The target is a Dabb family protein from Methylothermaceae, possibly a single domain of it.

Target sequence: MKYWLLVSWLFFCGAAMAGDLERPGRVKHVVLIQLKNPEDLGRFMGLSKRLVKLPGVVRYSIGPTVPKEDERKEGFDVGVVVTLENRQALYDYLRHPRHQEIIEAMRPLVARIEVFDFVTH

Starting nanobody, numbered sequentially along the chain: EVQLQASGGGLVQAGGSLRLSCAASGSGFYYYTKAWYRQSPGKERELVAKSSIFSDDYADSVKGRFTISNDAAKNTVDLQMNSLKPEDTAVYYCNAEPSSSYRGGGLGEEVWGQGTQVTVSS

Here is the predicted structure of the unmutated complex.
């Protein structure tokens, strides 16, 4: 007579490998930054991390531009995507005194900025 | 959409200081490029100072004497004017226009505040 053991595994709650659309009504605040001096990347990233905990921020993504085979041309050095809960949260974020403080600290490092905001649907 | 109200003008002796303030209504003001212009009698309106999110520019005649600043919490753009000269006598206007750095659209059109008189006596 053989023992039969039923082994129950917790189902991995992850179809997490498949992509999905984000909840409608969030705002993506997309920022492209060219630094005056590319070696300031670490300093810029350190300043930007202080923005992560501001009210209304759902997610904060920042990183260097994906390298290209021909990097001899100047371009943007840093990409930022901030996810805000809604349009009002975006405005509150931009006007927040701590946001202003951090932006002022960043100004000496930045040569150019491009901004694009959109609402998830 | 955005509306501007300038204030802070007045009469001051040469060498003195004044601070002009431009208050905005509207939630999109952050993405506008802000500027101060001035117009003296018999002359064309000229740019004094311009401020975008990460860059400030000044007319050569005011560099080192004037400072443009933004206060996002108060929704204002100010012009601090130091070491004033009789040549700085003018009507000063604040201006806001959608920033070329903002790629989304939907910000509305360029707007002007009412002028505020600055008179510098010798």
């Amino acid at each position: 007579m053989k023992y039969w053991l039923l082994v129950s595994w917790l189902f991995f709650c992850g179809a997490a490998m498949a992509g999905d659309l984000e909840r409608p009504g969030r705002v993506k605040h997309v920022v492209l930054i060219q630094l005056k001096n590319p070696e300031d990347l670490g300093r810029f990233m350190g300043l930007s991390k202080r923005l992560v905990k501001l009210p209304g921020v759902v997610r904060y993504s920042i990183g260097p531009t994906v390298p290209k085979e021909d990097e001899r041309k100047e371009g943007f050095d840093v990409g930022v995507v901030v996810t805000l809960e809604n349009r009002q949260a975006l405005y509150d974020y931009l006007r927040h005194p701590r946001h202003q403080e951090i932006i002022e600290a960043m100004r000496p490092l930045v040569a150019r900025i491009e901004v694009f905001d959109f609402v998830t649907h | 959409e955005v509306q501007l109200q300038a204030s802070g003008g007045g009469l001051v002796q040469a060498g003195g200081s004044l601070r002009l303030s431009c208050a905005a209504s509207g939630s999109g003001f952050y993405y506008y490029t802000k500027a101060w212009y001035r117009q003296s009698p018999g002359k064309e309106r000229e740019l004094v100072a311009k401020s975008s999110i990460f860059s400030d520019d000044y007319a050569d005649s005011v560099k080192g004497r004037f400072t443009i600043s933004n206060d996002a919490a108060k929704n204002t753009v100010d012009l601090q004017m130091n070491s004033l000269k009789p040549e700085d006598t003018a009507v000063y206007y604040c201006n806001a226009e959608p920033s070329s750095s903002y790629r989304g659209g939907g910000l509305g059109e360029e707007v002007w505040g009412q002028g505020t008189q600055v008179t510098v006596s010798s």

All structures and binding outcomes here are computed predictions, not laboratory measurements.

## Candidate 1: p.Tyr30Phe

The binder's Tyr30, in CDR1, rests against the target's helical residues Leu94 and His99. What happens when p.Tyr30Phe removes its hydroxyl?

Result: The modelled interface deteriorates, and the starting design remains the baseline. The binder shifts, bringing Phe30 against the target's Ile103 and Glu104, while binder Tyr31 loses its hydrogen bonds to the target's His29 and Asp117. Losing those bonds may explain the cost.

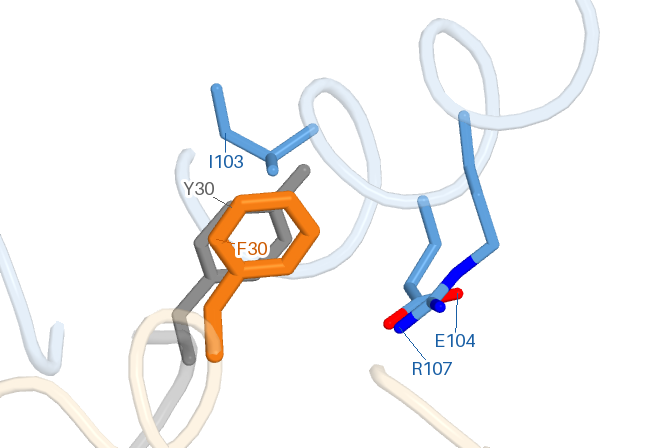
p.Tyr30Phe, with the old binder laid onto the new pose, the old side chain in gray, the new in orange, and target Ile103, Glu104 and Arg107 in blue. Here and below, any dashes link polar atoms that lie close in one sampled model; the text counts only contacts that most of the models share.

## Candidate 2: p.Ser101Glu and p.Arg103Phe

In the binder's CDR3, Ser101 hydrogen-bonds to the backbone of target Ile113, and Arg103 forms a salt bridge with target Glu114. Both also make backbone hydrogen bonds with target Val115. How does the loop respond to p.Ser101Glu with p.Arg103Phe?

Result: The calculation disfavors the pair and finds no reliable binding pose. Adding an acid near Glu114 while removing its positive partner could be unfavorable, but neither change can be singled out.

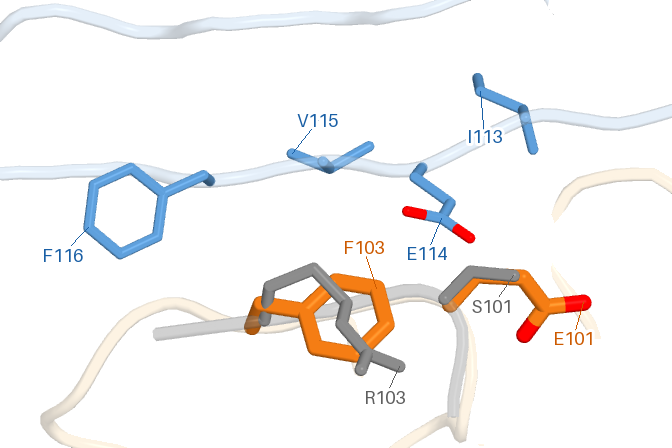
p.Ser101Glu and p.Arg103Phe beside target residues Ile113 to Phe116.

## Candidate 3: p.Phe54Met

The binder's Phe54, in CDR2, touches the target's Ile103, Met106, Arg107, Val110 and Ile113. What does p.Phe54Met do on this largely hydrophobic patch?

Result: Predicted binding is improved, and this becomes the baseline. Met54 keeps only Arg107, Val110 and Ile113, and the neighboring binder residue Ile53 now reaches Ile113 too. A flexible chain probably fits more comfortably than a rigid ring, even though it touches less.

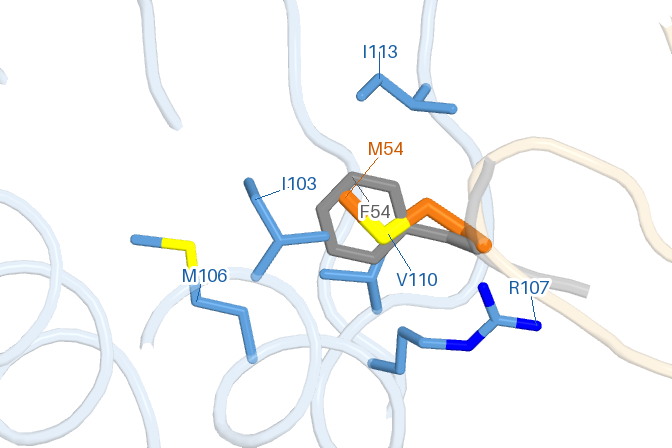
p.Phe54Met among target Ile103, Met106, Arg107, Val110 and Ile113.

## Candidate 4: p.Arg103Lys

In the new baseline, binder Arg103 lies against target Glu114 and Phe116, forming a salt bridge with the former. Does p.Arg103Lys, a different way to carry the charge, matter?

Result: Predicted binding is essentially unchanged, so the baseline stays. Lys103 reproduces the packing, the salt bridge and the backbone bond to target Val115. Either long, positive side chain appears to serve.

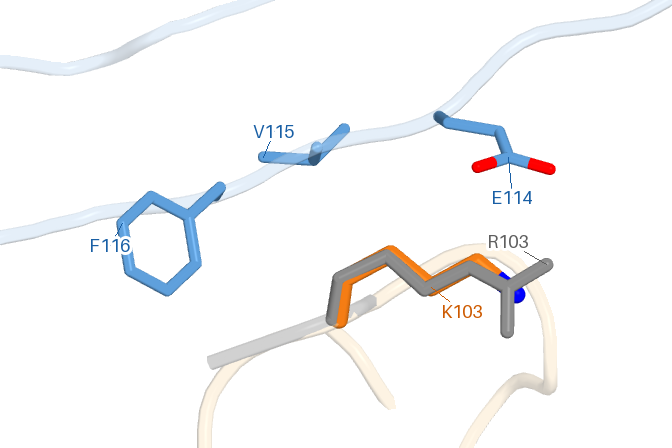
p.Arg103Lys beside target Glu114, Val115 and Phe116.

## Candidate 5: p.Tyr30Thr

Binder Tyr30 still sits on target Leu94 and His99. How does the small, branched side chain introduced by p.Tyr30Thr compare?

Result: The change is strongly disfavored by the calculation and is dropped. The pose moves, with Thr30 touching target His99 and Ile103 but no longer Leu94. Binder Tyr31 loses its hydrogen bond to target Asp117, although binder Tyr102 gains one. Threonine may be too short to hold CDR1 in place against Leu94.

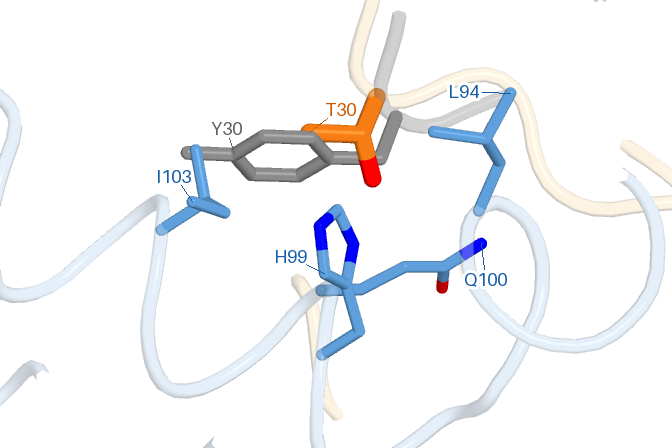
p.Tyr30Thr near target Leu94, His99, Gln100 and Ile103, with the old binder laid onto the new pose.

## Candidate 6: p.Asp56Thr

The binder's Asp56, in CDR2, forms a salt bridge with Arg107 on a target helix. What follows when p.Asp56Thr makes this position neutral?

Result: Predicted binding is reduced, and Asp56 stays. Thr56 only grazes Arg107. It can form hydrogen bonds but cannot balance a positive charge, so the lost salt bridge is the likely cause.

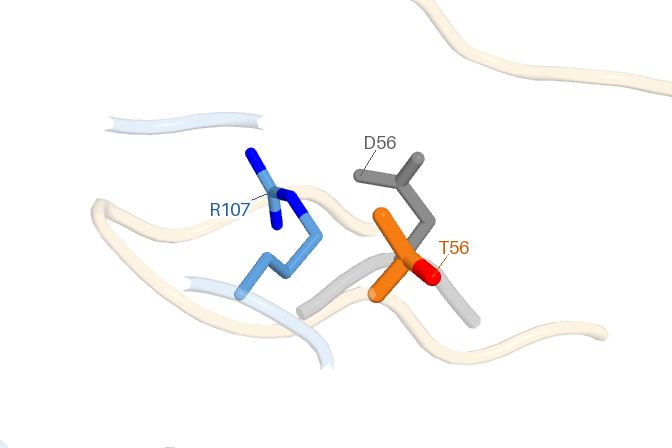
p.Asp56Thr with target Arg107.

## Candidate 7: p.Tyr30Leu

This time p.Tyr30Leu replaces the binder ring that meets target Leu94 and His99 with an aliphatic side chain. How does it fare?

Result: The calculation rates it about level with the baseline, which keeps Tyr30. Leu30 holds on to Leu94 and exchanges His99 for the target's Tyr91 and Arg95. Neither the ring nor the hydroxyl seems essential, then. What tyrosine and leucine share, and phenylalanine and threonine lose, is contact with Leu94 in an undisturbed pose.

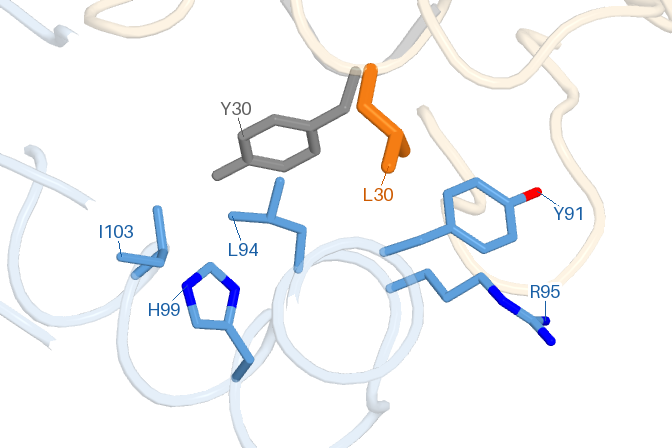
p.Tyr30Leu among target Tyr91, Leu94, Arg95, His99 and Ile103.

## Candidate 8: p.Ser101Asn

Binder Ser101 both touches target Ile113 and hydrogen-bonds to its backbone. What is the effect of p.Ser101Asn, which is larger but still polar?

Result: The modelled interface neither improves nor deteriorates appreciably, and the change is not kept. Asn101 preserves those interactions and the backbone bond to target Val115, suggesting there is room for more than serine.

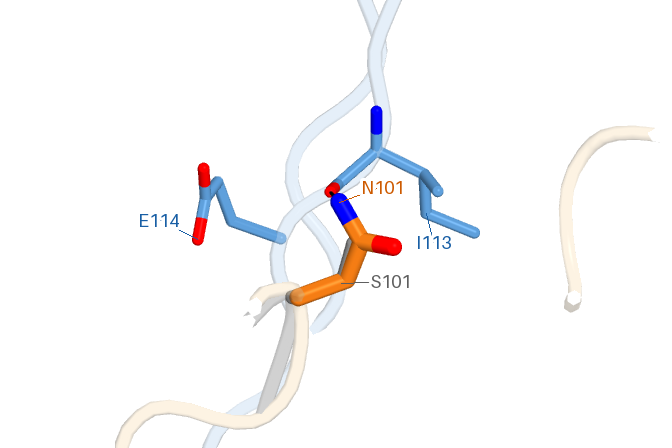
p.Ser101Asn beside target Ile113 and Glu114.

## Candidate 9: p.Lys34Arg and p.Arg103Gly

Binder Lys34, in CDR1, has no consistent contact with the target, whereas binder Arg103 engages target Glu114, Val115 and Phe116. What do p.Lys34Arg and p.Arg103Gly do together?

Result: Predicted binding falls sharply, with no dependable pose, and both are discarded. Glycine removes the salt bridge and may loosen the backbone that pairs with Val115. That makes it the likelier culprit, though this candidate cannot separate the changes.

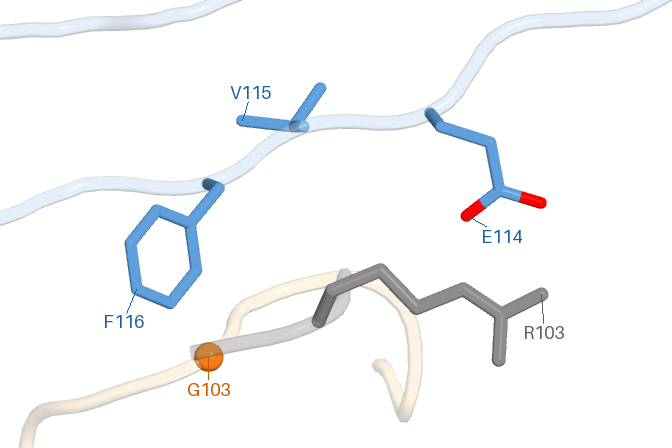
p.Arg103Gly with target Glu114, Val115 and Phe116.

## Candidate 10: p.Met54Phe and p.Ser55Gln

Binder Met54 nestles against target Arg107, Val110 and Ile113, and binder Ser55 has a backbone-mediated hydrogen bond with Arg107. How does CDR2 take p.Met54Phe combined with p.Ser55Gln?

Result: The modelled interface deteriorates, leaving the baseline as it was. Phe54 touches only Ile113, and Gln55 hardly reaches Arg107. Phenylalanine already trailed methionine in candidate 3, so the glutamine's own contribution is unclear.

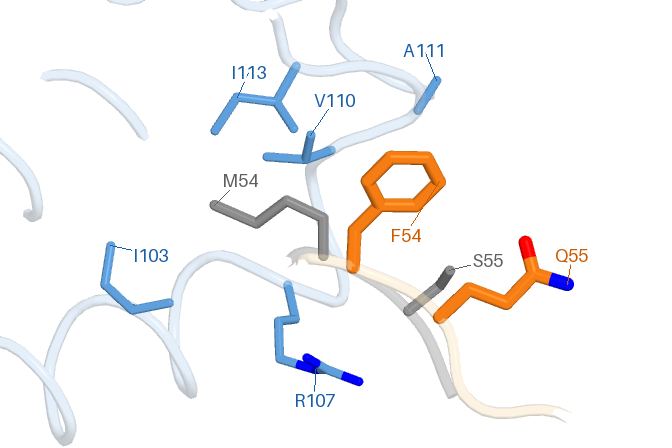
p.Met54Phe and p.Ser55Gln near target Ile103, Arg107, Val110, Ala111 and Ile113.

## Candidate 11: p.Tyr31Asn and p.Arg103Leu

The binder's Tyr31, in CDR1, hydrogen-bonds to target His29 and Asp117 and leans on target Leu94 and Val115. Binder Arg103 pairs with target Glu114. What comes of p.Tyr31Asn with p.Arg103Leu?

Result: The calculation heavily disfavors this candidate and cannot place it with confidence, so the baseline stands. Asparagine lacks tyrosine's reach and leucine lacks arginine's charge, and either could be responsible. Every pair so far that removes the charge at binder position 103 has left the pose uncertain.

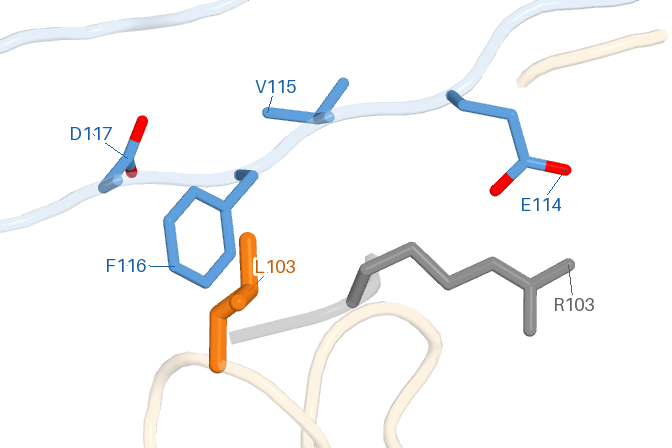
p.Arg103Leu near target residues Glu114 to Asp117, with the variant laid onto the earlier design's pose.

## Candidate 12: p.Ser101Ile and p.Arg103Lys

Binder Ser101 hydrogen-bonds to the backbone of target Ile113, and binder Arg103 contacts target Glu114 and Phe116. What happens when p.Ser101Ile makes the first hydrophobic while p.Arg103Lys keeps the second positive?

Result: The pair is favored by the calculation and becomes the baseline. Ile101 gives up the hydrogen bond to Ile113 but still packs against it. Lys103 retains the salt bridge without touching Phe116, and both keep their backbone bonds to target Val115. Since lysine alone was neutral, the gain probably comes from isoleucine, whose branched, nonpolar shape suits pairing with a target strand.

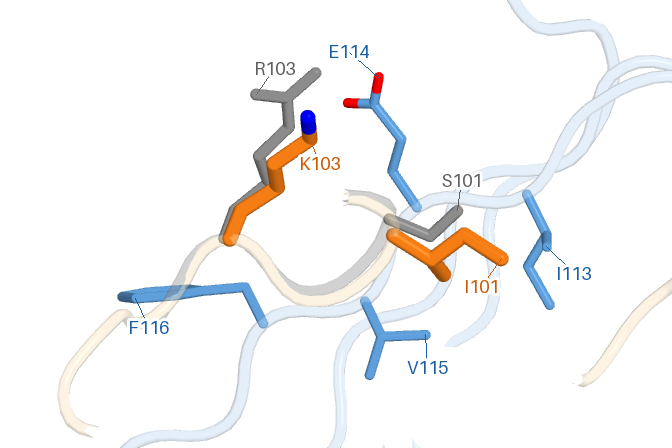
p.Ser101Ile and p.Arg103Lys along target residues Ile113 to Phe116.

## Candidate 13: p.Ser52Asn

The binder's Ser52, in CDR2, is linked to target Arg107 by a hydrogen bond involving backbone. Does p.Ser52Asn alter anything?

Result: Predicted binding stays about the same, and serine is retained. Asn52 makes the same bond, which may depend little on the side chain.

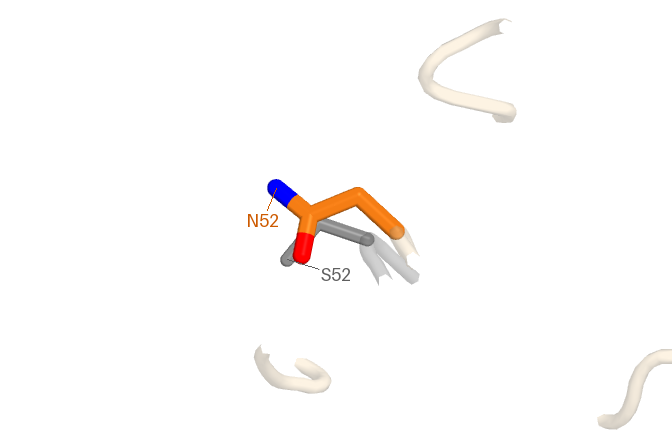
p.Ser52Asn, with no target residue near enough to be drawn.

## Candidate 14: p.Met54Ala

Binder Met54 covers target Arg107, Val110 and Ile113. What if p.Met54Ala trims it to a methyl group?

Result: The modelled interface deteriorates badly, no trustworthy pose emerges, and the change is rejected. Alanine is presumably too small to cover the hydrophobic patch, which points to this position as an anchor.

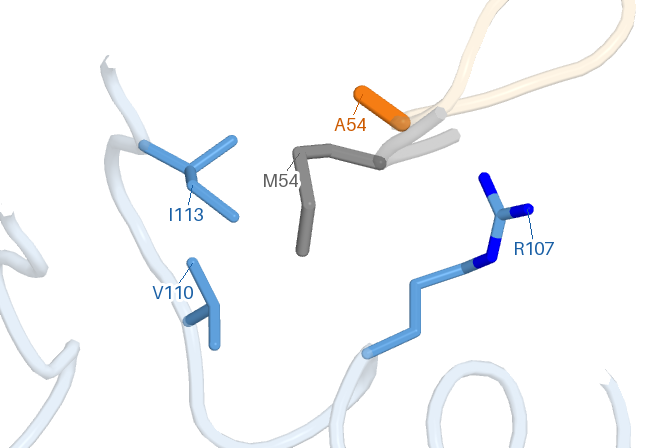
p.Met54Ala with target Arg107, Val110 and Ile113.

## Candidate 15: p.Met54Ile

With p.Met54Ile, the binder side chain facing target Arg107, Val110 and Ile113 becomes shorter and branched. How does the patch receive it?

Result: Predicted binding is improved, giving a new baseline. Ile54 lets go of Arg107 and concentrates on Val110 and Ile113. Binder Ile53 regains a contact with Ile113 that it lost in candidate 12, and the binder's framework Ala73 adds a backbone-to-backbone hydrogen bond with target Arg95. A compact hydrophobic group seems to fill the site while letting its neighbors settle.

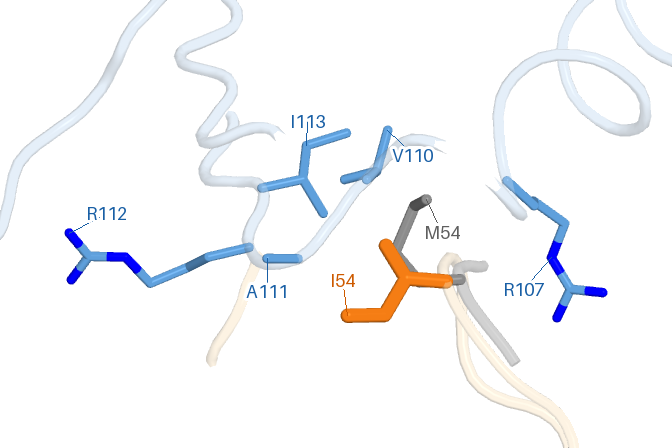
p.Met54Ile beside target Arg107, Val110, Ala111, Arg112 and Ile113.

## Candidate 16: p.Ile101Met

Binder Ile101 lies against target Ile113 and pairs through its backbone with target Val115. What does the longer, unbranched chain of p.Ile101Met do here?

Result: The change is disfavored by the calculation, so Ile101 stays. Met101 keeps the same partners, but binder Tyr102 loses contact with target Phe116. Hydrophobicity alone appears insufficient, and isoleucine's branching may hold this stretch of CDR3 in a better shape.

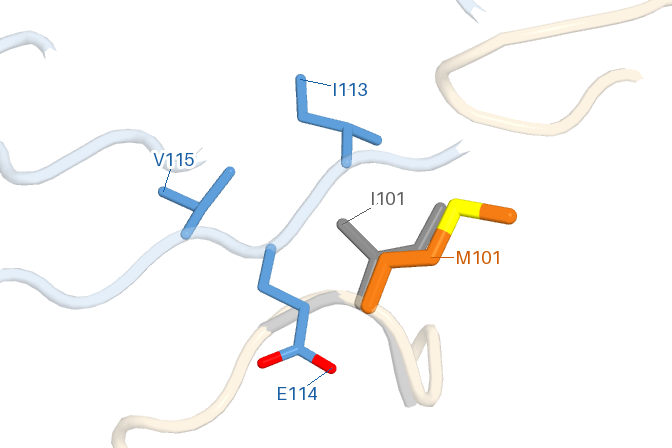
p.Ile101Met beside target Ile113, Glu114 and Val115.

## Candidate 17: p.Gly28Ile and p.Ser52Asp

Binder Gly28, in CDR1, makes no lasting contact with the target, and binder Ser52 has its backbone-mediated bond with target Arg107. How do p.Gly28Ile and p.Ser52Asp fare together?

Result: The modelled interface improves, and both are carried forward. Ile28 still has no stable target contact and Asp52 keeps the same bond, so their own contacts do not explain the gain. Nearby, binder Phe29 reaches target Gln100, and binder Tyr30 takes over the hydrogen bond to target His29 from binder Tyr31, which also leaves target Val115. Isoleucine may reshape CDR1 and aspartate may complement Arg107's charge, but neither is tested alone.

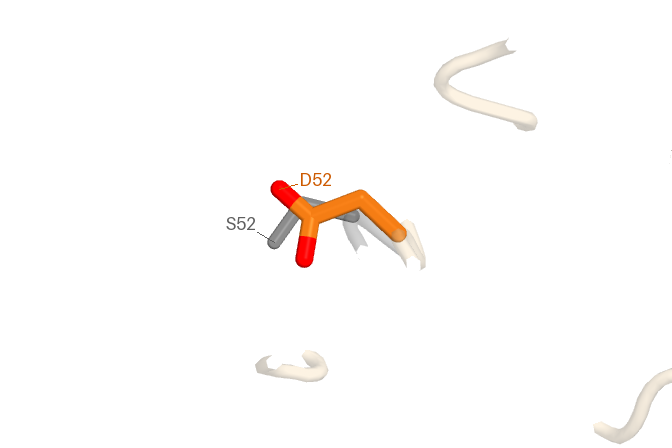
p.Ser52Asp, with no target residue close enough to appear.

## What this target wants

Candidate 17 is the best design overall, with a confidently modelled interface and predicted binding far better than at the start. It carries p.Gly28Ile, p.Ser52Asp, p.Phe54Ile, p.Ser101Ile and p.Arg103Lys.

Final sequence: EVQLQASGGGLVQAGGSLRLSCAASGSIFYYYTKAWYRQSPGKERELVAKSDIISDDYADSVKGRFTISNDAAKNTVDLQMNSLKPEDTAVYYCNAEPSSIYKGGGLGEEVWGQGTQVTVSS

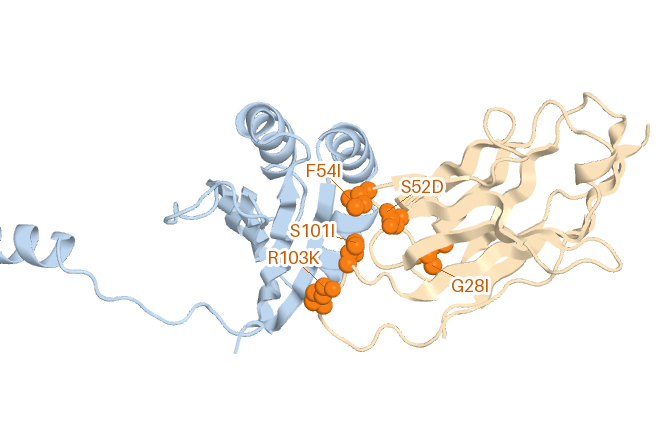
The whole final complex, with the target in pale blue, the binder in pale orange and side chains that differ from the start as orange spheres.

Along the target strand from Ile113 to Asp117, the predictions favor backbone pairing between CDR3 and Val115. They prefer isoleucine at binder position 101 and go with arginine or lysine at 103, opposite target Glu114.

In CDR2, they favor a medium-sized aliphatic residue at binder position 54, ideally isoleucine, against target Val110 and Ile113. Binder Asp56 supplies the negative charge for target Arg107.

In CDR1, they favor tyrosine or leucine at binder position 30, touching target Leu94. The best design also keeps binder Tyr31 hydrogen-bonded to target Asp117, although that residue is never changed alone.

The predictions argue against alanine or phenylalanine at binder position 54, threonine at 56, threonine or phenylalanine at 30, and methionine at 101. Removing the positive charge at 103 also looks risky, though it is only tried alongside other changes.